The surface this antibody covers is an exposed helix on a VOC family protein from Gammaproteobacteria, together with neighbouring loops and strands that include the end of the target chain. It offers charged side chains at the start of the helix, nonpolar ones further along, and backbone groups available for hydrogen bonding.

The target sequence: MSVTSGVQHIGLSVSNLEESAEFFIKVLGWEEIKRREDYPAIFVKDDALTITLWKTQTEEPVKFDRKLNIGLHHLALRVKSKEALFQLVDVLKANKIEIEFEPTLIREGPSMHMMCYEPSGIRIEFYYPG

The starting binder, an antibody Fv: VH: QVQLQESGPGLVKPSETLSLTCTVSGFSPHPHAYHWVRQAPGKGLEWLGVIYSSRSTFYNTPFTSRLTISVDTSKNQFSLKLSSVTAADTAVYYCARSENDVIVHWGQGTLVTVSS VL: EIVLTQSPDFQSVTPKEKVTITCRASQSVEDDLHWYQQKPDQSPKLLIKHASELVSGIPSRFSGSGSGTDFTLTINSLEAEDAATYYCQQDYYVLLTFGQGTKLEIK

Here is the predicted structure of the unmutated complex.
Amino acid sequence: MSVTSGVQHIGLSVSNLEESAEFFIKVLGWEEIKRREDYPAIFVKDDALTITLWKTQTEEPVKFDRKLNIGLHHLALRVKSKEALFQLVDVLKANKIEIEFEPTLIREGPSMHMMCYEPSGIRIEFYYPG
Amino acid sequence: QVQLQESGPGLVKPSETLSLTCTVSGFSPHPHAYHWVRQAPGKGLEWLGVIYSSRSTFYNTPFTSRLTISVDTSKNQFSLKLSSVTAADTAVYYCARSENDVIVHWGQGTLVTVSS
Amino acid sequence: EIVLTQSPDFQSVTPKEKVTITCRASQSVEDDLHWYQQKPDQSPKLLIKHASELVSGIPSRFSGSGSGTDFTLTINSLEAEDAATYYCQQDYYVLLTFGQGTKLEIK
């Protein structure tokens, strides 16, 4: 039995705070639950996960680079149906979000996934487990 | 309240292409996809394929070389083309709509007979 | 391909009886198993979704159970209008499949 029981929240450093928050809220349908004016920061949630978005403290932040920077390679968010996964393609395109690849089977399935980049360049996966 | 209605020829000659259209009316906010399902006389339901909102399609294995499902969003229609038909393709053809992966809406079905 | 095998293929039943129909999947489909009723000359109608969730408007005499590979549809006091063919169907995999059907007739 593990000592931990899942993820309480994930903190992300973002260069484009308002745009990254809008990605979760307006593109993905998440709820804003809190703002901090002093950092600044915006906290968002879906029905299972809280993400805390924290503005980078420099005008010249080190950009997200999964191959060069120690840290996050990608963040995978679970989707509830295949139809929701395919619908995200339309929603992401309408909001000019960069899609790395559209929904495809993982091996022979049933799992499917797709990959995109949120406005601050963090790599986001949408994962349908089957 | 979403409604589906199949339309197209009821008689198709062998070796020709079976072509059907499904007209969709009404609204539901759920993520959805469109399906074709058929039922040969006296037989069970056979799933043919699906088209998602992104236009991605998946076809049942026996039909991958003969089946095309497409969408015309300007007309609220999706369609079926099944090429090189034989008498074995005689069936009632249903269009259907799934919501959150579950098929919940069915058309009334249209009989297509393949005969000389 | 995921094969869904129903039992029995056919059953002649008396009103008020409890009827049980089974569906066995060749591989686990978790709870992505749904039940449809089809009366003669009609389109299929969804009864149960996700193995056990009764659809709004369906009479409470219908119930579903199971997960993984073994599933059951139960009609807990058969009525004459329940004479129909019943199908299970999975959407766990992107290629959907139906069971072969179970026909219920009234004695």

Every structure described here, and every rise, fall or tie in binding, is a computed estimate rather than a measurement. Residues are numbered sequentially along each chain, not by an antibody convention. Each round mutates the best design so far, called the reference, and is judged against it.

In the first round, with heavy-chain P31K/light-chain D91Y in place, the binder is predicted to underperform the reference by a wide margin. Heavy-chain Pro31, in CDR-H1, rests against target Glu83, Ala84 and Gln87, while light-chain Asp91, in CDR-L3, hydrogen-bonds through its backbone to target Lys82. Both replacements are larger and might crowd the helix, but the variant cannot be placed reliably on the target, and neither mutation can be blamed alone.

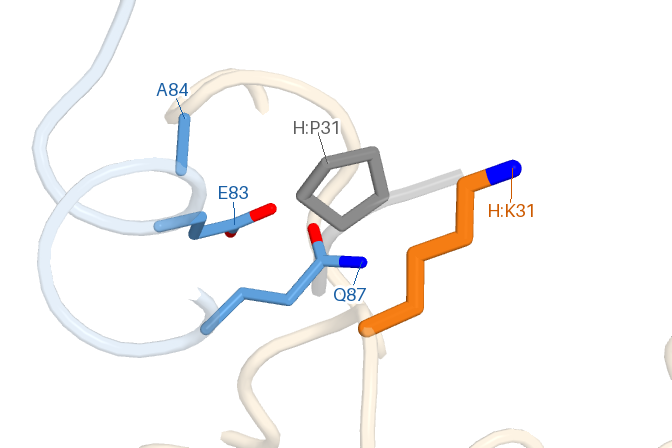
Heavy-chain P31K beside target Glu83, Ala84 and Gln87, with the old side chain in gray, the new one in orange and the target residues in blue. In every panel, a dashed line is a polar contact in that particular model; the text goes by what most predictions agree on, which may be fewer bonds.

Relative to the reference, heavy-chain S54T makes the modelled interaction neither stronger nor weaker. Ser54, in CDR-H2, lies against target Val89. Threonine adds a methyl group and reaches target Phe86 as well, but an extra contact need not bring a benefit. The starting design remains the reference.

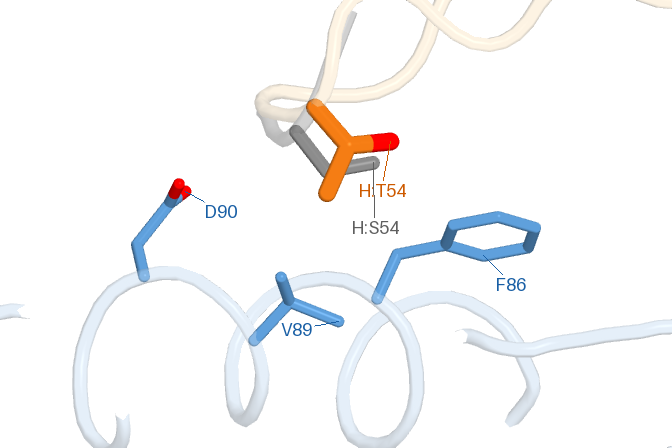
Heavy-chain S54T with target Phe86, Val89 and Asp90.

Under light-chain E30K/L96Y, the predicted affinity moves upward. Glu30, in CDR-L1, only grazes target Gly130, whereas lysine hydrogen-bonds to that residue's backbone. Gly130 ends the modelled chain, and its oxygen atoms plausibly suit a positive donor better than an acid. In CDR-L3, Leu96 has no lasting contact, while tyrosine brushes target Lys82 and Glu83. Light-chain Tyr93 also settles against target Leu105. The credit belongs to the pair, and both mutations enter the reference.

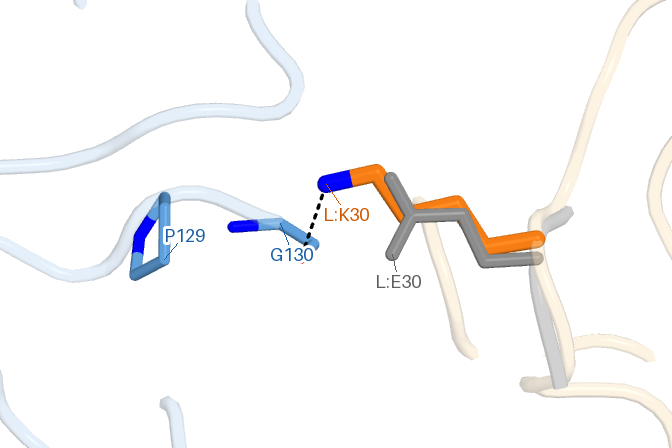
Light-chain E30K with target Pro129 and Gly130.

What light-chain Y92L does to computed binding, relative to this new reference, is improve it. In CDR-L3, leucine keeps the tyrosine's packing against target Pro110 and Gly130, and its backbone gains a hydrogen bond to target Tyr128. Light-chain Lys30 now also leans on Gly130, although light-chain Tyr93 gives up target Leu105. The smaller side chain may let the loop seat more closely, which would explain how a nonpolar residue brings a polar contact. Y92L is carried forward.

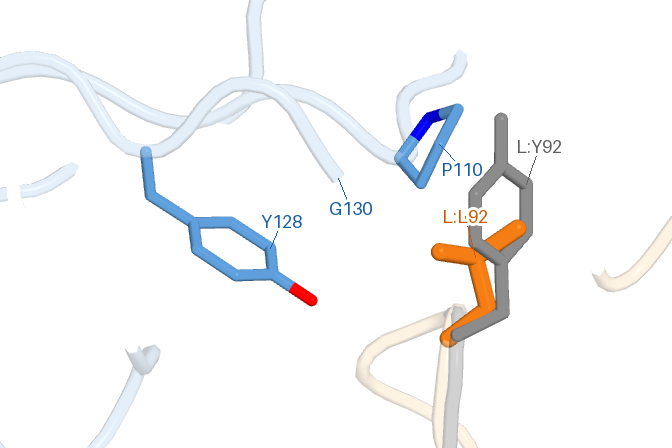
Light-chain Y92L with target Pro110, Tyr128 and Gly130.

Checked in silico, heavy-chain Y34D looks like a wash. Neither tyrosine nor aspartate at this CDR-H1 position keeps in touch with the target, which probably explains why so drastic a chemical change matters so little. Tyr34 stays.

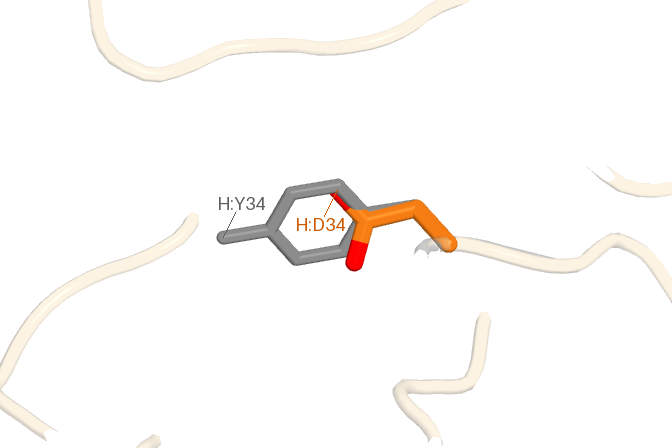
Heavy-chain Y34D, with no target residue near enough to be drawn.

Introduced into the reference, heavy-chain H32P produces a predicted loss in binding. His32, in CDR-H1, skims target Glu83, and proline skims both Glu83 and Gln87. The larger changes lie elsewhere. Heavy-chain Asp101 gains packing and a hydrogen bond with target Tyr128, and light-chain Tyr96 closes on target Lys82. However, hydrogen bonds vanish between the heavy-chain Asn100 backbone and target Glu83, between Asp101 and the Glu83 backbone, and between light-chain Lys30 and the target Gly130 backbone. Proline restricts the main chain, so it may shift how the whole binder sits. The mutation is dropped.

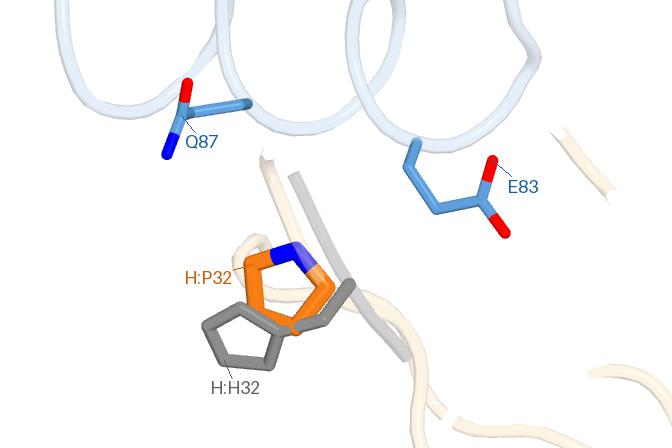
Heavy-chain H32P with target Glu83 and Gln87.

With heavy-chain S54T in place again, now alongside the retained light-chain mutations, the binder is expected to match the reference. As before, threonine touches target Phe86 in addition to Val89. This position seems to accept either small hydroxyl side chain, and serine is kept.

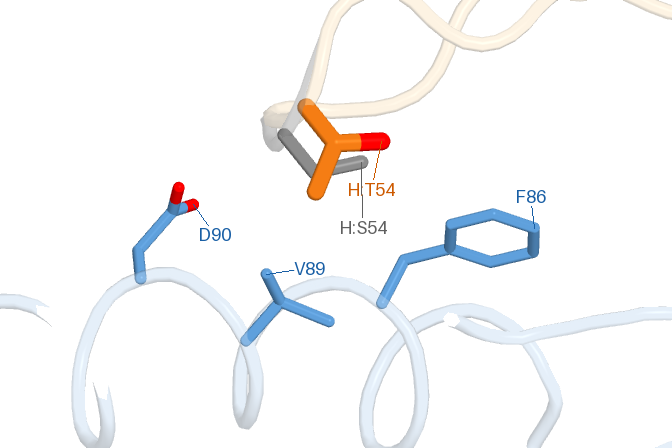
Heavy-chain S54T in this round, with target Phe86, Val89 and Asp90.

Relative to the reference, heavy-chain S56M/D101R makes the predicted interaction far weaker. Ser56, in CDR-H2, sits against target Phe86. Asp101, in CDR-H3, nestles against target Ser81 and Lys82, forms a salt bridge with Lys82, and hydrogen-bonds to the backbone of Lys82 and Glu83. The start of a helix exposes backbone NH groups, which suit a small acid, even with the negative Glu83 close by. Arginine is long and positive, so it probably fits poorly, but no dependable pose emerges and the methionine may contribute too. Neither is kept.

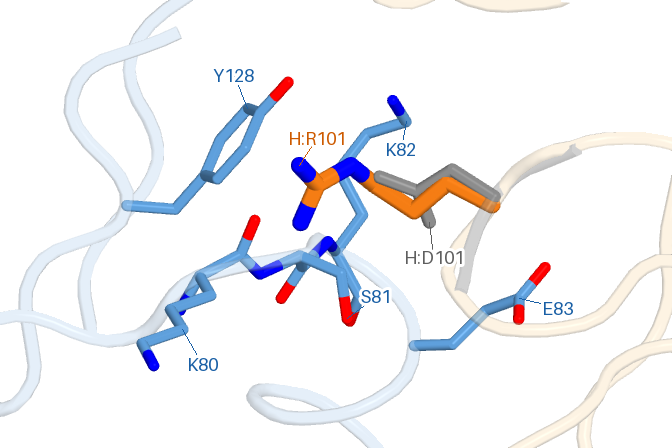
Heavy-chain D101R, with the variant laid onto the earlier design's pose, beside target Lys80, Ser81, Lys82, Glu83 and Tyr128.

Under heavy-chain F58I, the computed affinity moves downward. In the reference, Phe58 of CDR-H2 lies against target Phe86 and Met112, a nonpolar patch spanning the helix and a strand. Isoleucine is also hydrophobic but holds no steady contact, suggesting that it lacks the ring's reach.

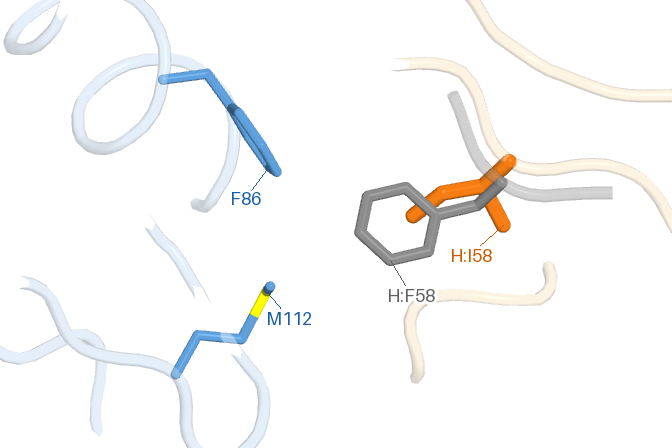
Heavy-chain F58I with target Phe86 and Met112.

The predicted effect of heavy-chain F58T, against the same reference, is to reduce binding. The small, polar threonine loses touch with target Phe86 and Met112. Elsewhere, heavy-chain Asn100 gains a hydrogen bond to target Ser81, and light-chain Val94 comes away from target Lys82. The new bond apparently cannot make up for the missing packing.

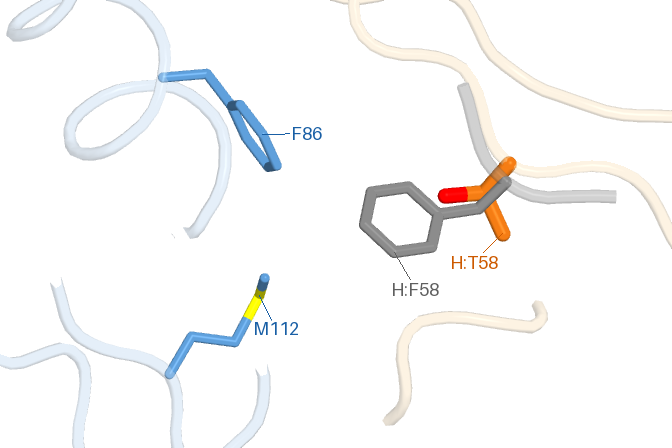
Heavy-chain F58T with target Phe86 and Met112.

Checked by computation, heavy-chain F58L looks like a downgrade. Leucine also fails to engage the patch, and the backbone of light-chain Leu92 loses its hydrogen bond to target Tyr128. What isoleucine, threonine and leucine all lack is a broad aromatic ring, so size and shape appear to matter beyond hydrophobicity. Phe58 stays.

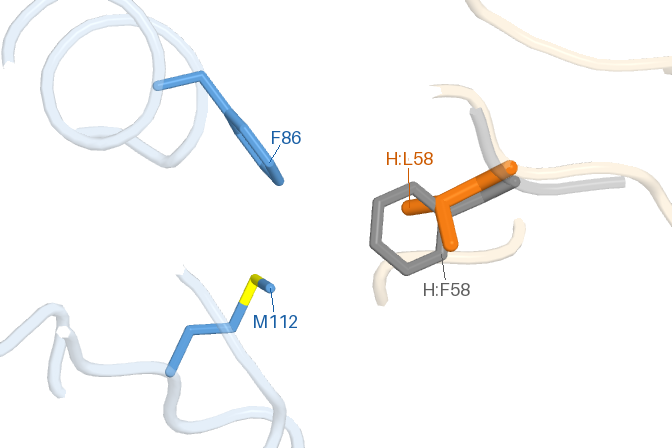
Heavy-chain F58L with target Phe86 and Met112.

Introduced into the reference, heavy-chain A33N/D101H produces a large loss in modelled binding. Ala33, in CDR-H1, fits against target Glu83, where asparagine may be too bulky. Histidine at heavy-chain position 101 removes the negative charge that pairs with target Lys82. With no trustworthy structure for the variant, both explanations remain inferences, and the pair is discarded.

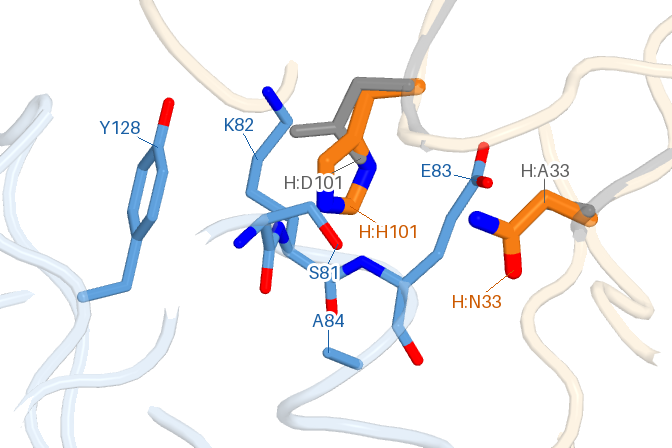
Heavy-chain A33N/D101H, with the variant laid onto the earlier design's pose, beside target Ser81, Lys82, Glu83, Ala84 and Tyr128.

With heavy-chain N100Y/light-chain L92F in place, the binder is predicted to fall far short of the reference. In CDR-H3, Tyr100 preserves the asparagine's backbone hydrogen bond to target Glu83. Light-chain Phe92 still covers target Pro110 and Gly130 but loses the backbone bond to Tyr128, and light-chain Lys30 loses both its hydrogen bond and its packing with Gly130. This echoes the earlier tyrosine at position 92 and hints that a ring sits less well there, although the heavy-chain mutation could share the responsibility. The reference is unchanged.

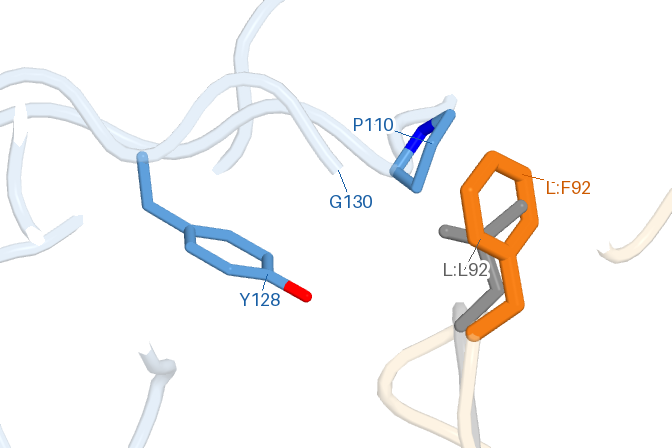
Light-chain L92F with target Pro110, Tyr128 and Gly130.

Relative to the reference, heavy-chain D101W makes the computed interaction much weaker. Here position 101 changes alone, so the loss can be assigned to it. The variant finds no convincing placement, presumably because a bulky, neutral tryptophan can neither pair with target Lys82 nor accept hydrogen bonds from the helix backbone. Losing aspartate may therefore also account for the results of the arginine and histidine rounds. Asp101 is retained.

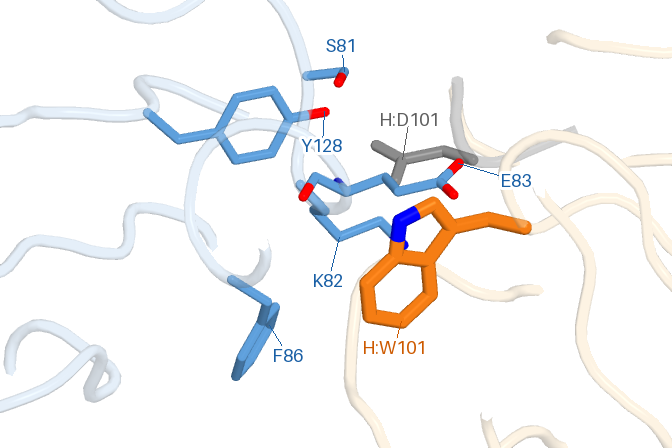
Heavy-chain D101W with target Ser81, Lys82, Glu83, Phe86 and Tyr128.

Under light-chain D32T, the predicted affinity essentially does not move. Asp32, in CDR-L1, has only a glancing contact with target Tyr128, and threonine has none that persists. That contact seems to contribute little, and the mutation is not adopted.

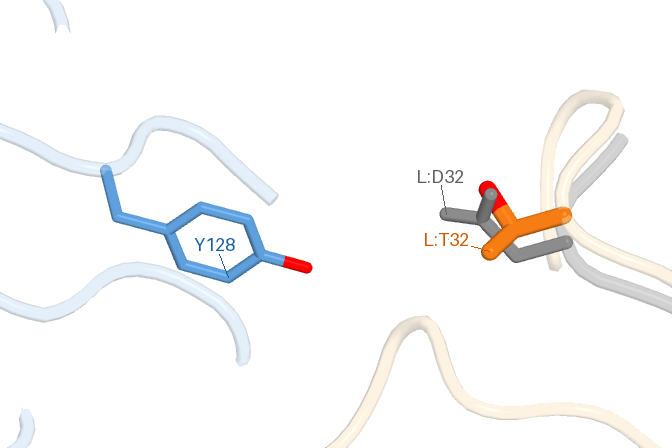
Light-chain D32T with target Tyr128.

The best design overall carries light-chain E30K/Y92L/L96Y with the heavy chain unchanged, and it is predicted to bind far better than the start.

Its sequence: VH: QVQLQESGPGLVKPSETLSLTCTVSGFSPHPHAYHWVRQAPGKGLEWLGVIYSSRSTFYNTPFTSRLTISVDTSKNQFSLKLSSVTAADTAVYYCARSENDVIVHWGQGTLVTVSS VL: EIVLTQSPDFQSVTPKEKVTITCRASQSVKDDLHWYQQKPDQSPKLLIKHASELVSGIPSRFSGSGSGTDFTLTINSLEAEDAATYYCQQDLYVLYTFGQGTKLEIK

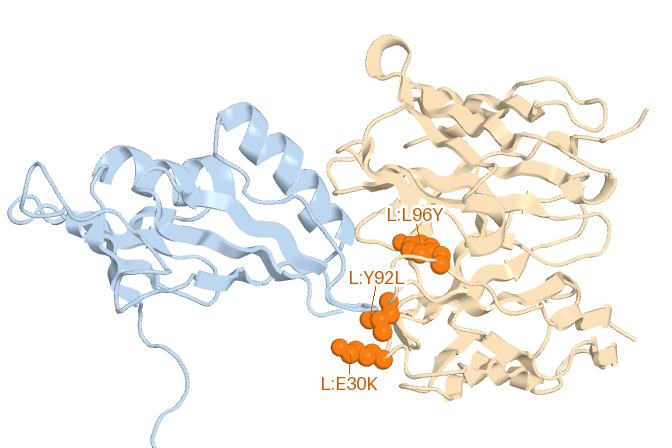
The whole final complex, with the target in pale blue, the binder in pale orange and the side chains of light-chain E30K/Y92L/L96Y as orange spheres.

For this target, the predictions favor a small acid at heavy-chain position 101, where aspartate meets target Lys82 and the start of the helix, and an aromatic ring at heavy-chain position 58, where phenylalanine spans target Phe86 and Met112. Around these, heavy-chain Pro31, Ala33 and Tyr52 lie along the helix, while heavy-chain Ser53 and Ser98 hydrogen-bond to target Asp90 and Glu83, respectively, though no round isolates their contributions. Near the end of the target chain, the models prefer leucine to tyrosine at light-chain position 92, with its backbone reaching target Tyr128. They also favor light-chain Lys30, a positive donor beside target Gly130, in combination with light-chain Tyr96.

The same predictions argue against tryptophan at heavy-chain position 101, smaller nonaromatic residues at heavy-chain position 58, and proline at heavy-chain position 32. Less directly, the paired mutations caution against basic residues in place of heavy-chain Asp101, phenylalanine at light-chain position 92, and enlarging the small residues that face the helix. Changes at the fringe, such as heavy-chain S54T or Y34D and light-chain D32T, are expected to make little difference.